# Reading a nanobody interface on CyaY, one mutation at a time

The binder in this walk-through covers a patch built mostly from the strands of its target, the iron donor protein CyaY from Pseudomonadota, a bacterial relative of frataxin. One side of the patch is rich in acidic side chains around a lone lysine. The other is flatter, with a tryptophan, small residues and a histidine. Binding was never measured: structures and outcomes alike are a prediction model's output.

Target sequence: MDDKQFFIIIRKTFSALEHCIDQWNIKHDLVIDINTEANVFEIEFENLKKIILNSQPPMHELWMASELGAYHFSYDLEKNVWEDTRGNGSFEDIFFRDSIRLSGIDFVIESLNIY

Starting nanobody sequence: QVQLVESGGGLVQAGGSLRLSCAASGRTLDSYTMGWFRQAPGKEREIVGAIRWSDGSTYYADSVRGRVTISRDYAQNTVYLQMNSLKPEDTAVYYCAAGVVGDEDGAADPGFYAYWGQGTQVTVSS

Structure prediction before any mutation:
């Protein structure tokens, strides 16, 4: 994966997350806050707990951090999925699990469709 | 977005003291951990210490052996690094960073910090 592919996949990932959070706000009648920069996607739930996603261009990785833990994901071009580099699962699975744990809300889960 | 600006670096003699400041703007620092990192020429960036903004709890790397103190000023939205008994080995660029970390091990990992300042040079002469 070259740098251009990495940037495109990160942009698609952040765009998919914006859509996901917007749908959660609509479906659950919430005001989840998003702050986005070129390399940073920050989510703040109504209870003020946060998830921060940080792109790491030198490694071609997506990093996720919250009070529950931190993860490094690499993108599998064949499967079109971010996978934890330490084998703990996909970004999508961990993101949904931790969003529910942090917020206490049983979010409606739909695929992010990053591709 | 969070913007971080370090200041207070400079030239100091061994045995001396220096206070670095990190001014934050753009967002409130609630729920962030603020970290001080340093990078000497040819070395990897390493933790100096961190402070949780909400409760003021601190973490310090063993390499600074009780010679540093991190504090915060709510009114100025500023984090300080007080360094005492400075050694030539403390010569580095010092960076302020902000992130969300769950434990002490995460506080030491620069990869869990999303926002970084430009750095301020500290040079300790023998």
């Amino acid at each position: 994966m070259d740098d251009k592919q990495f940037f495109i996949i990160i942009r698609k990932t952040f765009s998919a997350l914006e859509h996901c959070i917007d749908q959660w706000n609509i479906k659950h009648d919430l005001v989840i806050d998003i702050n986005t920069e070129a390399n940073v996607f920050e989510i703040e739930f109504e209870n003020l707990k946060k998830i921060i996603l940080n792109s790491q261009p030198p490694m071609h990785e997506l990093w996720m951090a919250s009070e529950l833990g931190a993860y490094h994901f690499s993108y599998d071009l064949e499967k079109n999925v971010w996978e934890d580099t330490r084998g703990n699962g996909s970004f999508e699975d961990i993101f949904f699990r931790d969003s529910i744990r942090l917020s206490g809300i049983d979010f409606v889960i739909e695929s992010l469709n990053i591709y | 977005q969070v913007q971080l600006v370090e200041s207070g670096g400079g030239l100091v003699q061994a045995g001396g003291s220096l206070r670095l400041s990190c001014a934050a703007s753009g967002r409130t620092l609630d729920s962030y951990t603020m970290g001080w990192f340093r990078q000497a020429p040819g070395k990897e960036r390493e933790i100096v210490g961190a402070i949780r903004w909400s409760d003021g709890s601190t973490y310090y790397a063993d390499s600074v052996r009780g010679r540093v103190t991190i504090s915060r000023d709510y009114a100025q939205n500023t984090v300080y690094l007080q360094m005492n008994s400075l050694k030539p080995e403390d010569t580095a660029v010092y960076y302020c960073a902000a992130g969300v970390v769950g434990d002490e091990d995460g506080a030491a990992d620069p990869g869990f910090y999303a926002y970084w300042g430009q750095g301020t040079q500290v040079t300790v002469s023998s």

Residues are numbered sequentially along each chain, so the nanobody numbers follow no antibody scheme. In the starting model, binder CDR1 lay on the charged side: Arg27 paired with target Asp33 and Glu42, though close to the like-charged Lys50, and Tyr32 hydrogen-bonded to Glu42. Binder CDR3 ran across the rest. Val100 sat against target Lys50, Ile52 and Ser66, Phe112 against Ala70, and Ala114 and Tyr115 against Val40.

Each trial below altered the running best, which changed only when a variant was predicted to be better.

## Trial 1: p.Tyr115Asn

With p.Tyr115Asn in the binder, the model gave a likely poorer binder than the running best, which stayed as it was. Tyr115, near the end of CDR3, had packed against target Val40 and hydrogen-bonded to Glu42. Asn115 could not be placed with confidence. Asparagine is polar but small and lacks an aromatic ring, so it probably could not replace the tyrosine's broad contact with the valine.

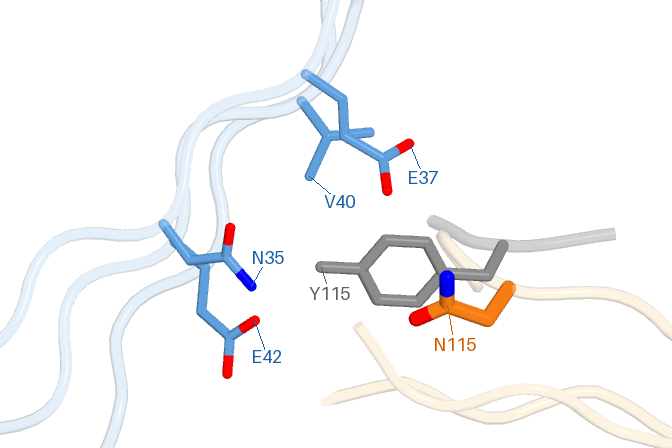
The p.Tyr115Asn mutation, with the old side chain in gray, the new one in orange and target residues Asn35, Glu37, Val40 and Glu42 in blue. In every panel, a dashed line is a polar contact in that particular model; some don't hold up in repeat predictions, and the text doesn't count them.

## Trial 2: p.Asp109Glu + p.Phe112Val

For p.Asp109Glu + p.Phe112Val and predicted binding to the target, the direction was none: the pair ranked about level, and the running best was kept. Both sites are in CDR3. Asp109 had only grazed target Trp63, whereas Glu109 hydrogen-bonded to His72. Phe112 had packed on Ala70, whereas the smaller Val112 rested on Ala65. A gain at one site may have offset a loss at the other, but the paired trial cannot show it.

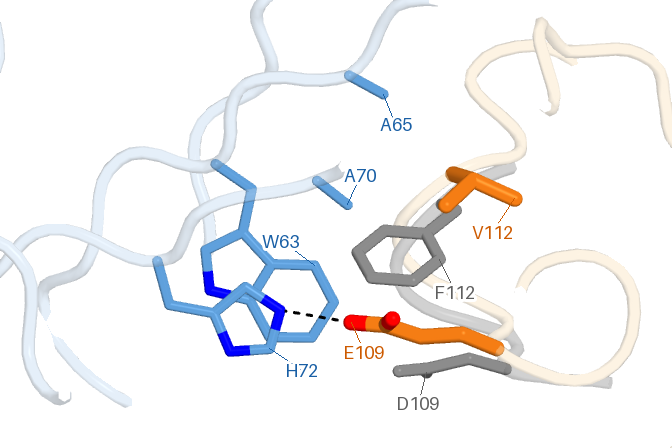
The p.Asp109Glu + p.Phe112Val mutations beside target residues Trp63, Ala65, Ala70 and His72.

## Trial 3: p.Tyr115Leu

If the binder carried p.Tyr115Leu, its complex with the target was predicted to form less readily, so the running best stood. This was position 115 again, where tyrosine touched target Val40 and hydrogen-bonded to Glu42. Leu115 had no confident placement. Leucine is greasy enough for a valine but has no polar group for the glutamate. With the asparagine result, this suggests that the site uses both sides of tyrosine's character.

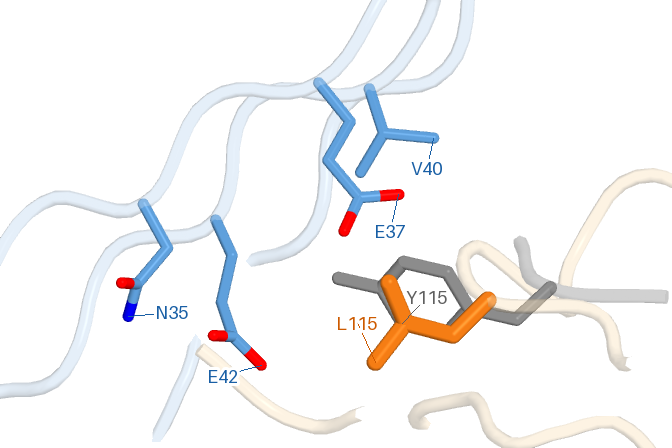
The p.Tyr115Leu mutation beside target residues Asn35, Glu37, Val40 and Glu42.

## Trial 4: p.Ala114Asp

As a result of p.Ala114Asp, predicted affinity decreased, and the running best was unchanged. Ala114, next to Tyr115 in CDR3, had made a small nonpolar contact with target Val40. Asp114 had no reliable pose. The likely problem was a negative charge placed where the neighboring target surface is nonpolar.

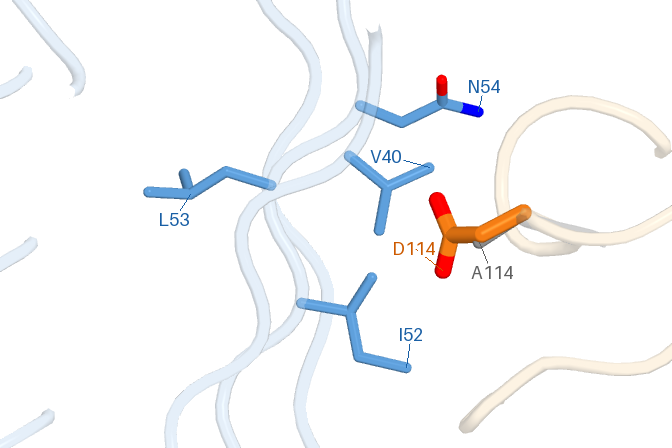
The p.Ala114Asp mutation, laid onto the earlier design's pose, beside target residues Val40, Ile52, Leu53 and Asn54.

## Trial 5: p.Phe112Tyr

Engagement of the target by the p.Phe112Tyr variant intensified in the prediction, and this variant became the running best. Phe112 had packed on target Ala70. Tyr112 kept that contact, added Gly69, and its side chain hydrogen-bonded to the backbone of Ala70. Binder Ser31 also gained a hydrogen bond to Lys50. Tyrosine keeps phenylalanine's ring and adds a hydroxyl, which plausibly explains the gain.

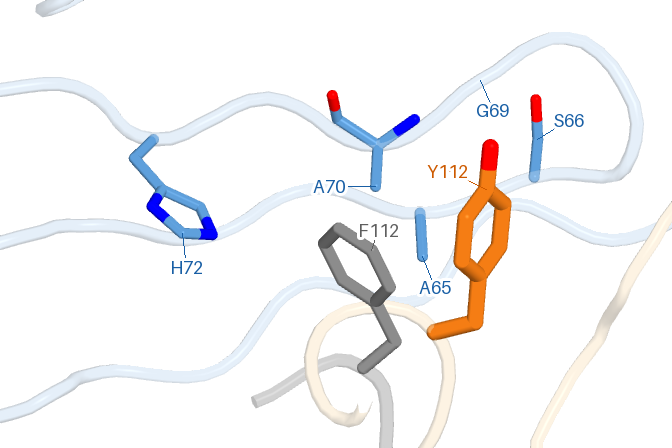
The p.Phe112Tyr mutation beside target residues Ala65, Ser66, Gly69, Ala70 and His72.

## Trial 6: p.Gly111Ala

Given p.Gly111Ala, the variant was expected to surpass the running best in binding the target, and it was carried forward. Gly111, beside the new Tyr112, had come only marginally near target Trp63 and Ala65. Ala111 packed against Trp63 and His72. One added methyl group probably gave this stretch of CDR3 a little nonpolar surface to set against the two rings.

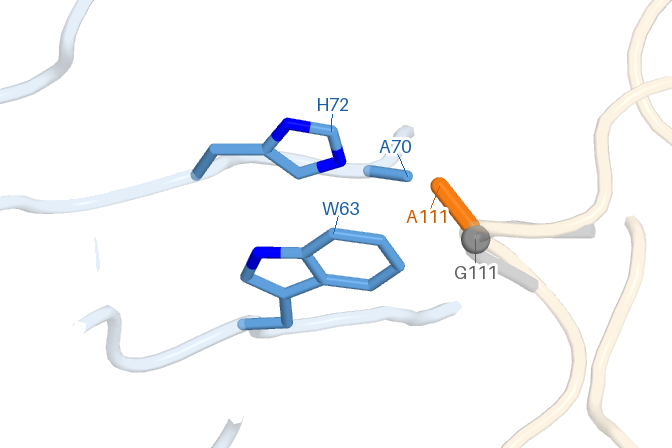
The p.Gly111Ala mutation beside target residues Trp63, Ala70 and His72.

## Trial 7: p.Pro110Leu

With p.Pro110Leu, the model gave a likely much better binder than the running best, and the mutation was kept. Pro110 had no steady contact with the target. Leu110 made only a slight one, with Trp63, while nearby Ala114 exchanged Ile52 for Val40. A greasy side chain suits a tryptophan, but contacts this modest do not account for so large a predicted gain.

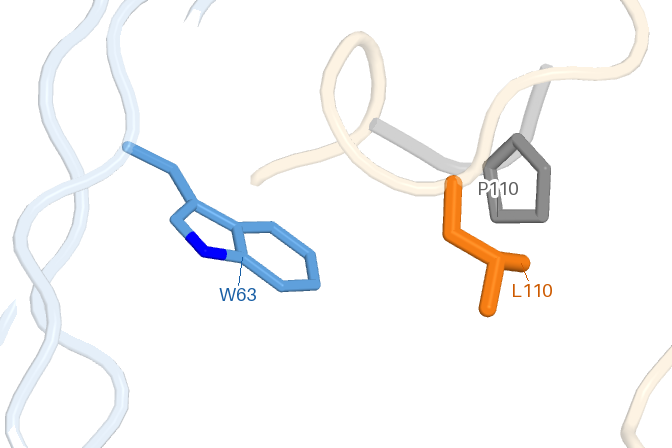
The p.Pro110Leu mutation beside target residue Trp63.

## Trial 8: p.Leu110Gly

For p.Leu110Gly and predicted binding to the target, the direction was steeply downward, so Leu110 stayed in the running best. Gly110 lost the light touch on target Trp63, and Ala114 moved back from Val40 to Ile52. Glycine has no side chain to offer. The result suggests that leucine's own side chain mattered in the previous trial, and not merely the absence of proline.

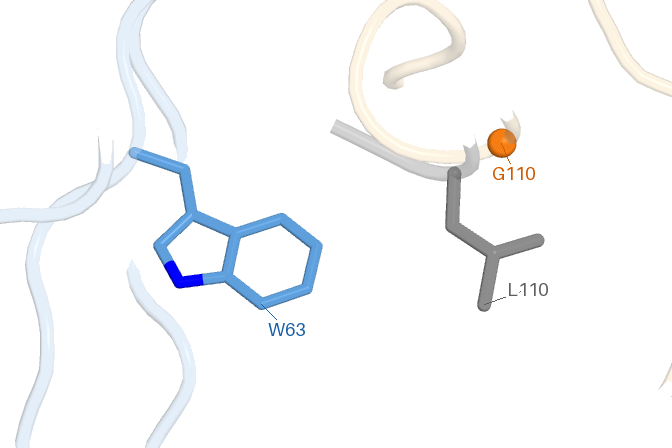
The p.Leu110Gly mutation beside target residue Trp63.

## Trial 9: p.Thr28Asp

If the binder carried p.Thr28Asp, its complex with the target was predicted to form about as readily, and the running best was retained. Thr28, in CDR1, had no steady target contact, and neither did Asp28. With nothing gained or lost at the interface, a level result is unsurprising.

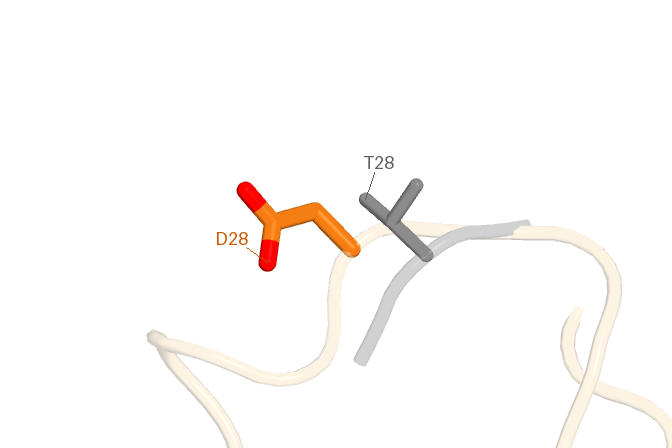
The p.Thr28Asp mutation, with no target residue close enough to be drawn.

## Trial 10: p.Thr28Asp + p.Met34Ile

As a result of p.Thr28Asp + p.Met34Ile, predicted affinity increased, and both mutations entered the running best. Asp28 now formed a salt bridge with target Lys50, despite lying near the like-charged Glu44. Position 34, also in CDR1, touched no target residue before or after. Around them, Tyr32 gained a hydrogen bond to Lys50, while Arg27 lost its salt bridge with Glu42. Since p.Thr28Asp alone had ranked level, the gain belongs to the pair; how Ile34 contributed is not visible in the contacts.

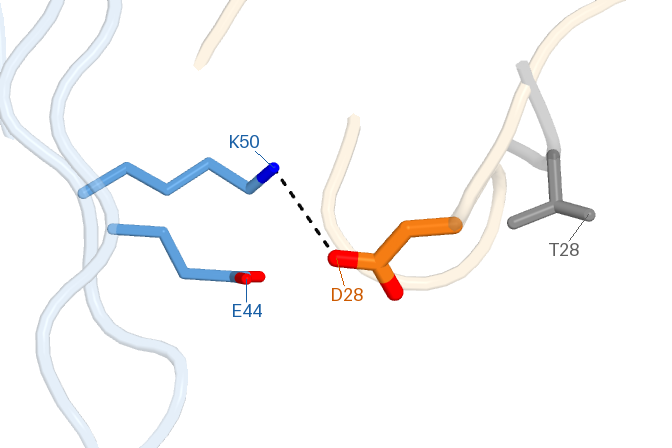
The p.Thr28Asp mutation, from the trial that also carried p.Met34Ile, beside target residues Glu44 and Lys50.

## Trial 11: p.Ala111Trp

Engagement of the target by the p.Ala111Trp variant waned sharply in the prediction, and the running best held. Ala111 had packed on target Trp63 and His72. Trp111 reached more of the surface, touching Ala70, Tyr71, His72 and Arg86 and hydrogen-bonding to His72, but lost Trp63. Binder Asp109 lost its own hydrogen bond to His72. The bulky ring system probably displaced neighbors that had been well placed.

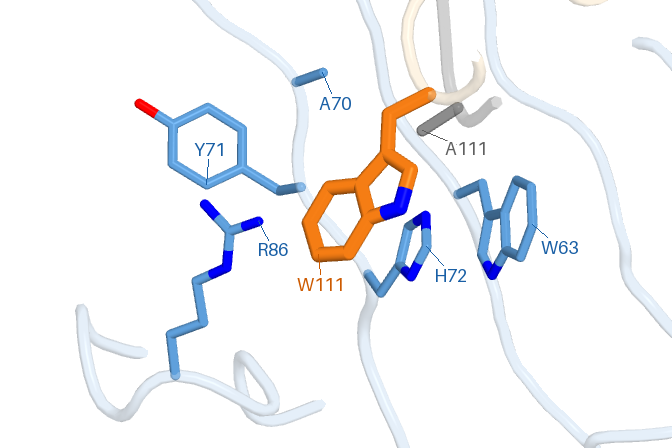
The p.Ala111Trp mutation beside target residues Trp63, Ala70, Tyr71, His72 and Arg86.

## Trial 12: p.Asp28Thr + p.Leu110Pro

Given p.Asp28Thr + p.Leu110Pro, the variant was expected to fall far short of the running best in binding the target, so neither was kept. Thr28 gave up the salt bridge with target Lys50, and Pro110 gave up leucine's packing on Trp63. Arg27 recovered its salt bridge with Glu42, evidently without making up the difference. Lost charge pairing and lost nonpolar contact are both plausible causes, and this trial cannot divide the blame.

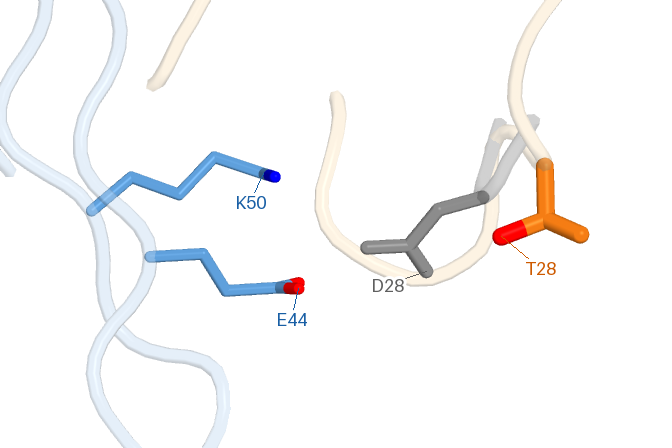
The p.Asp28Thr mutation, from the trial that also carried p.Leu110Pro, beside target residues Glu44 and Lys50.

## Trial 13: p.Asp109Lys

With p.Asp109Lys, the model gave a likely poorer binder than the running best, which remained in place. By this stage Asp109 hydrogen-bonded to target His72 and formed a salt bridge with Arg86. Lys109 made no steady contact, and Ala111 lost its packing on His72. The reversed charge offers a simple explanation: lysine cannot pair with an arginine.

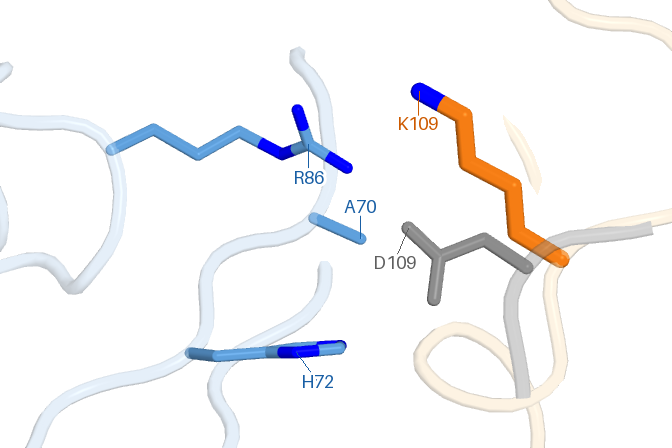
The p.Asp109Lys mutation beside target residues Ala70, His72 and Arg86.

## Trial 14: p.Leu110Phe

For p.Leu110Phe and predicted binding to the target, the direction was steeply downward, and Leu110 was retained. Leu110 had packed on target Trp63; Phe110 only skimmed it. Across the interface, Arg27 regained its salt bridge with Glu42 but again sat near Lys50. Phenylalanine is nonpolar too, so greasiness alone was not enough; its larger, flat ring may simply have fitted poorly.

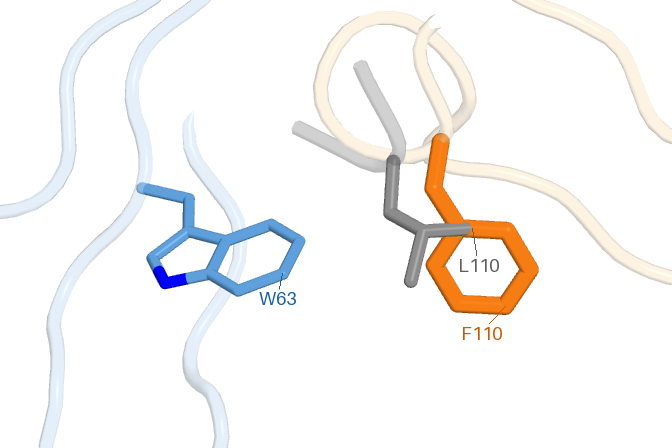
The p.Leu110Phe mutation beside target residue Trp63.

## Trial 15: p.Leu110Asp + p.Ala114Leu

If the binder carried p.Leu110Asp + p.Ala114Leu, its complex with the target was predicted to form far less readily, and the running best stood. Leu110 had packed on target Trp63, and Ala114 on Val40 and Asn54. Neither replacement had a confident pose. A charge at 110 and extra bulk at 114 could each do harm, but their shares cannot be separated.

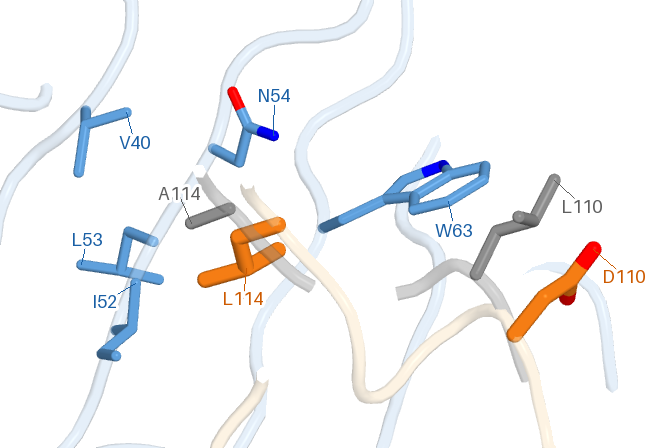
The p.Leu110Asp + p.Ala114Leu mutations beside target residues Val40, Ile52, Leu53, Asn54 and Trp63.

## Trial 16: p.Ala114Thr

As a result of p.Ala114Thr, predicted affinity decreased, and Ala114 was kept. Thr114 held on to target Val40 and Asn54 and even added Ile52. At the far edge, Gln1 lost its backbone hydrogen bond to Glu37 and packed on that residue instead. The local contacts do not explain the decline.

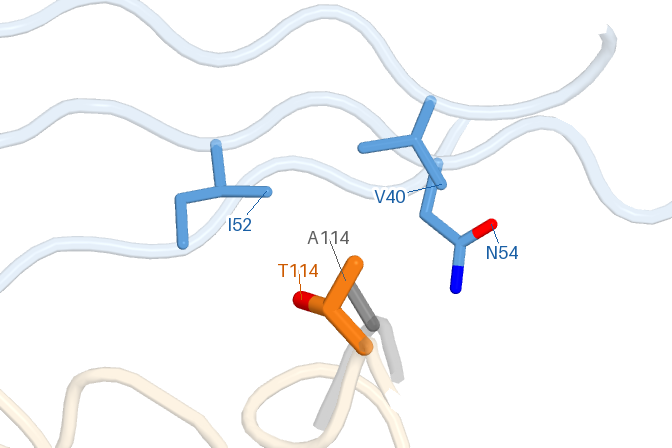
The p.Ala114Thr mutation beside target residues Val40, Ile52 and Asn54.

## Trial 17: p.Tyr32Val + p.Val101Ser

Engagement of the target by the p.Tyr32Val + p.Val101Ser variant waned sharply in the prediction, leaving the running best unchanged. Tyr32, in CDR1, had hydrogen-bonded to target Glu42 and Lys50; Val32 made no steady contact. Position 101, in CDR3, scarcely met Glu67 with either residue. Valine's lack of a polar group is the likelier cause, though the pair was not separated.

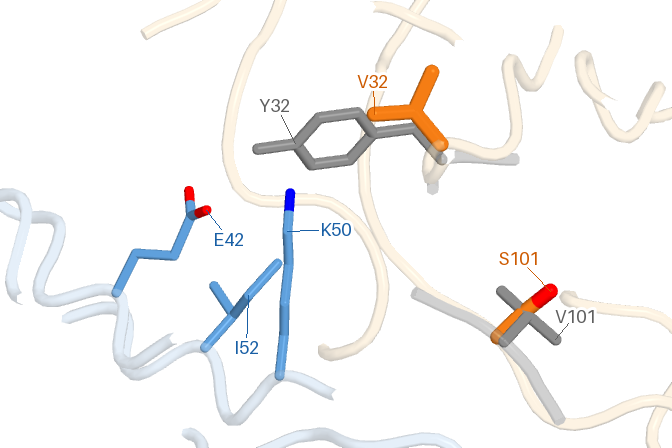
The p.Tyr32Val + p.Val101Ser mutations beside target residues Glu42, Lys50 and Ile52.

## Trial 18: p.Tyr32Pro

Given p.Tyr32Pro, the variant was expected to fall far short of the running best in binding the target, and it was not adopted. Pro32 lost both hydrogen bonds, to target Glu42 and Lys50, and Gln1 lost its contacts with Asn35 and Glu37. Here position 32 was changed alone, which strengthens the case for its tyrosine, although proline may also have reshaped the loop.

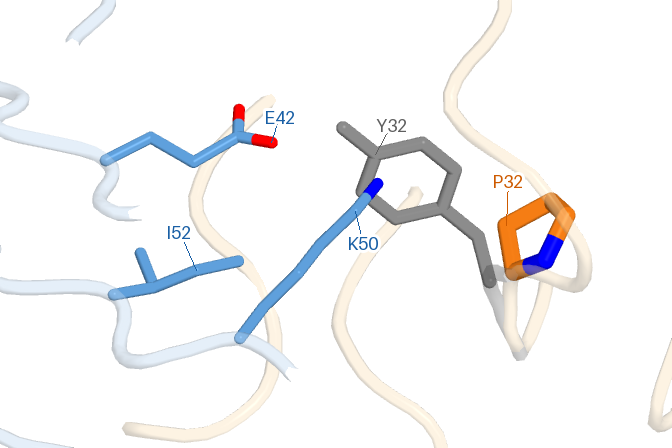
The p.Tyr32Pro mutation beside target residues Glu42, Lys50 and Ile52.

## The overall best

The best design carried p.Thr28Asp + p.Met34Ile + p.Pro110Leu + p.Gly111Ala + p.Phe112Tyr. It was predicted to be a far better binder than the starting design, with a confidently modeled interface.

Best nanobody sequence: QVQLVESGGGLVQAGGSLRLSCAASGRDLDSYTIGWFRQAPGKEREIVGAIRWSDGSTYYADSVRGRVTISRDYAQNTVYLQMNSLKPEDTAVYYCAAGVVGDEDGAADLAYYAYWGQGTQVTVSS

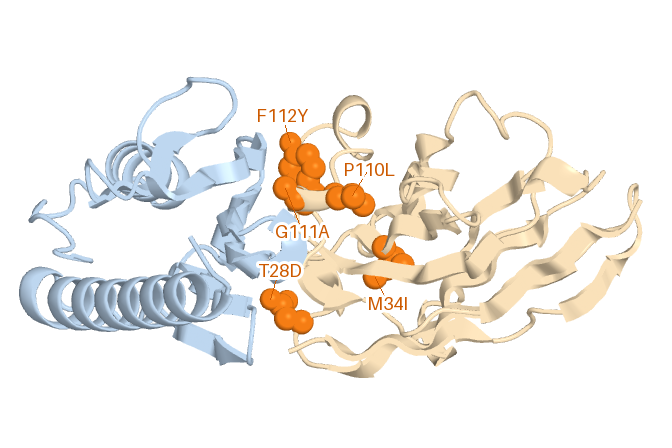
The whole complex, with the target in pale blue, the binder in pale orange and the side chains that differ from the start as orange spheres.

## What this target wants from a binder

The predictions favor a binder that treats the two sides of the patch differently. On the charged side, position 32 wants a tyrosine that can hydrogen-bond to target Glu42 and Lys50; valine, tested with a second mutation, and proline both lost those bonds. Aspartate at 28 can pair with Lys50, but its benefit appeared only alongside Ile34.

Along CDR3, position 110 favors leucine against target Trp63. Glycine and phenylalanine each fared far worse, as did proline and aspartate in paired trials. Position 111 favors alanine: glycine offered too little and tryptophan probably too much. Position 112 favors tyrosine over phenylalanine. Position 109 favors an acidic residue facing His72 and Arg86, and lysine there should be avoided.

At 115, tyrosine serves both Val40 and Glu42, and neither asparagine nor leucine could replace it. At 114, the predictions favor keeping alanine: aspartate and threonine each did worse, and leucine failed in a pair. The broader lesson is to match charge and size locally, since added contacts did not guarantee a better prediction.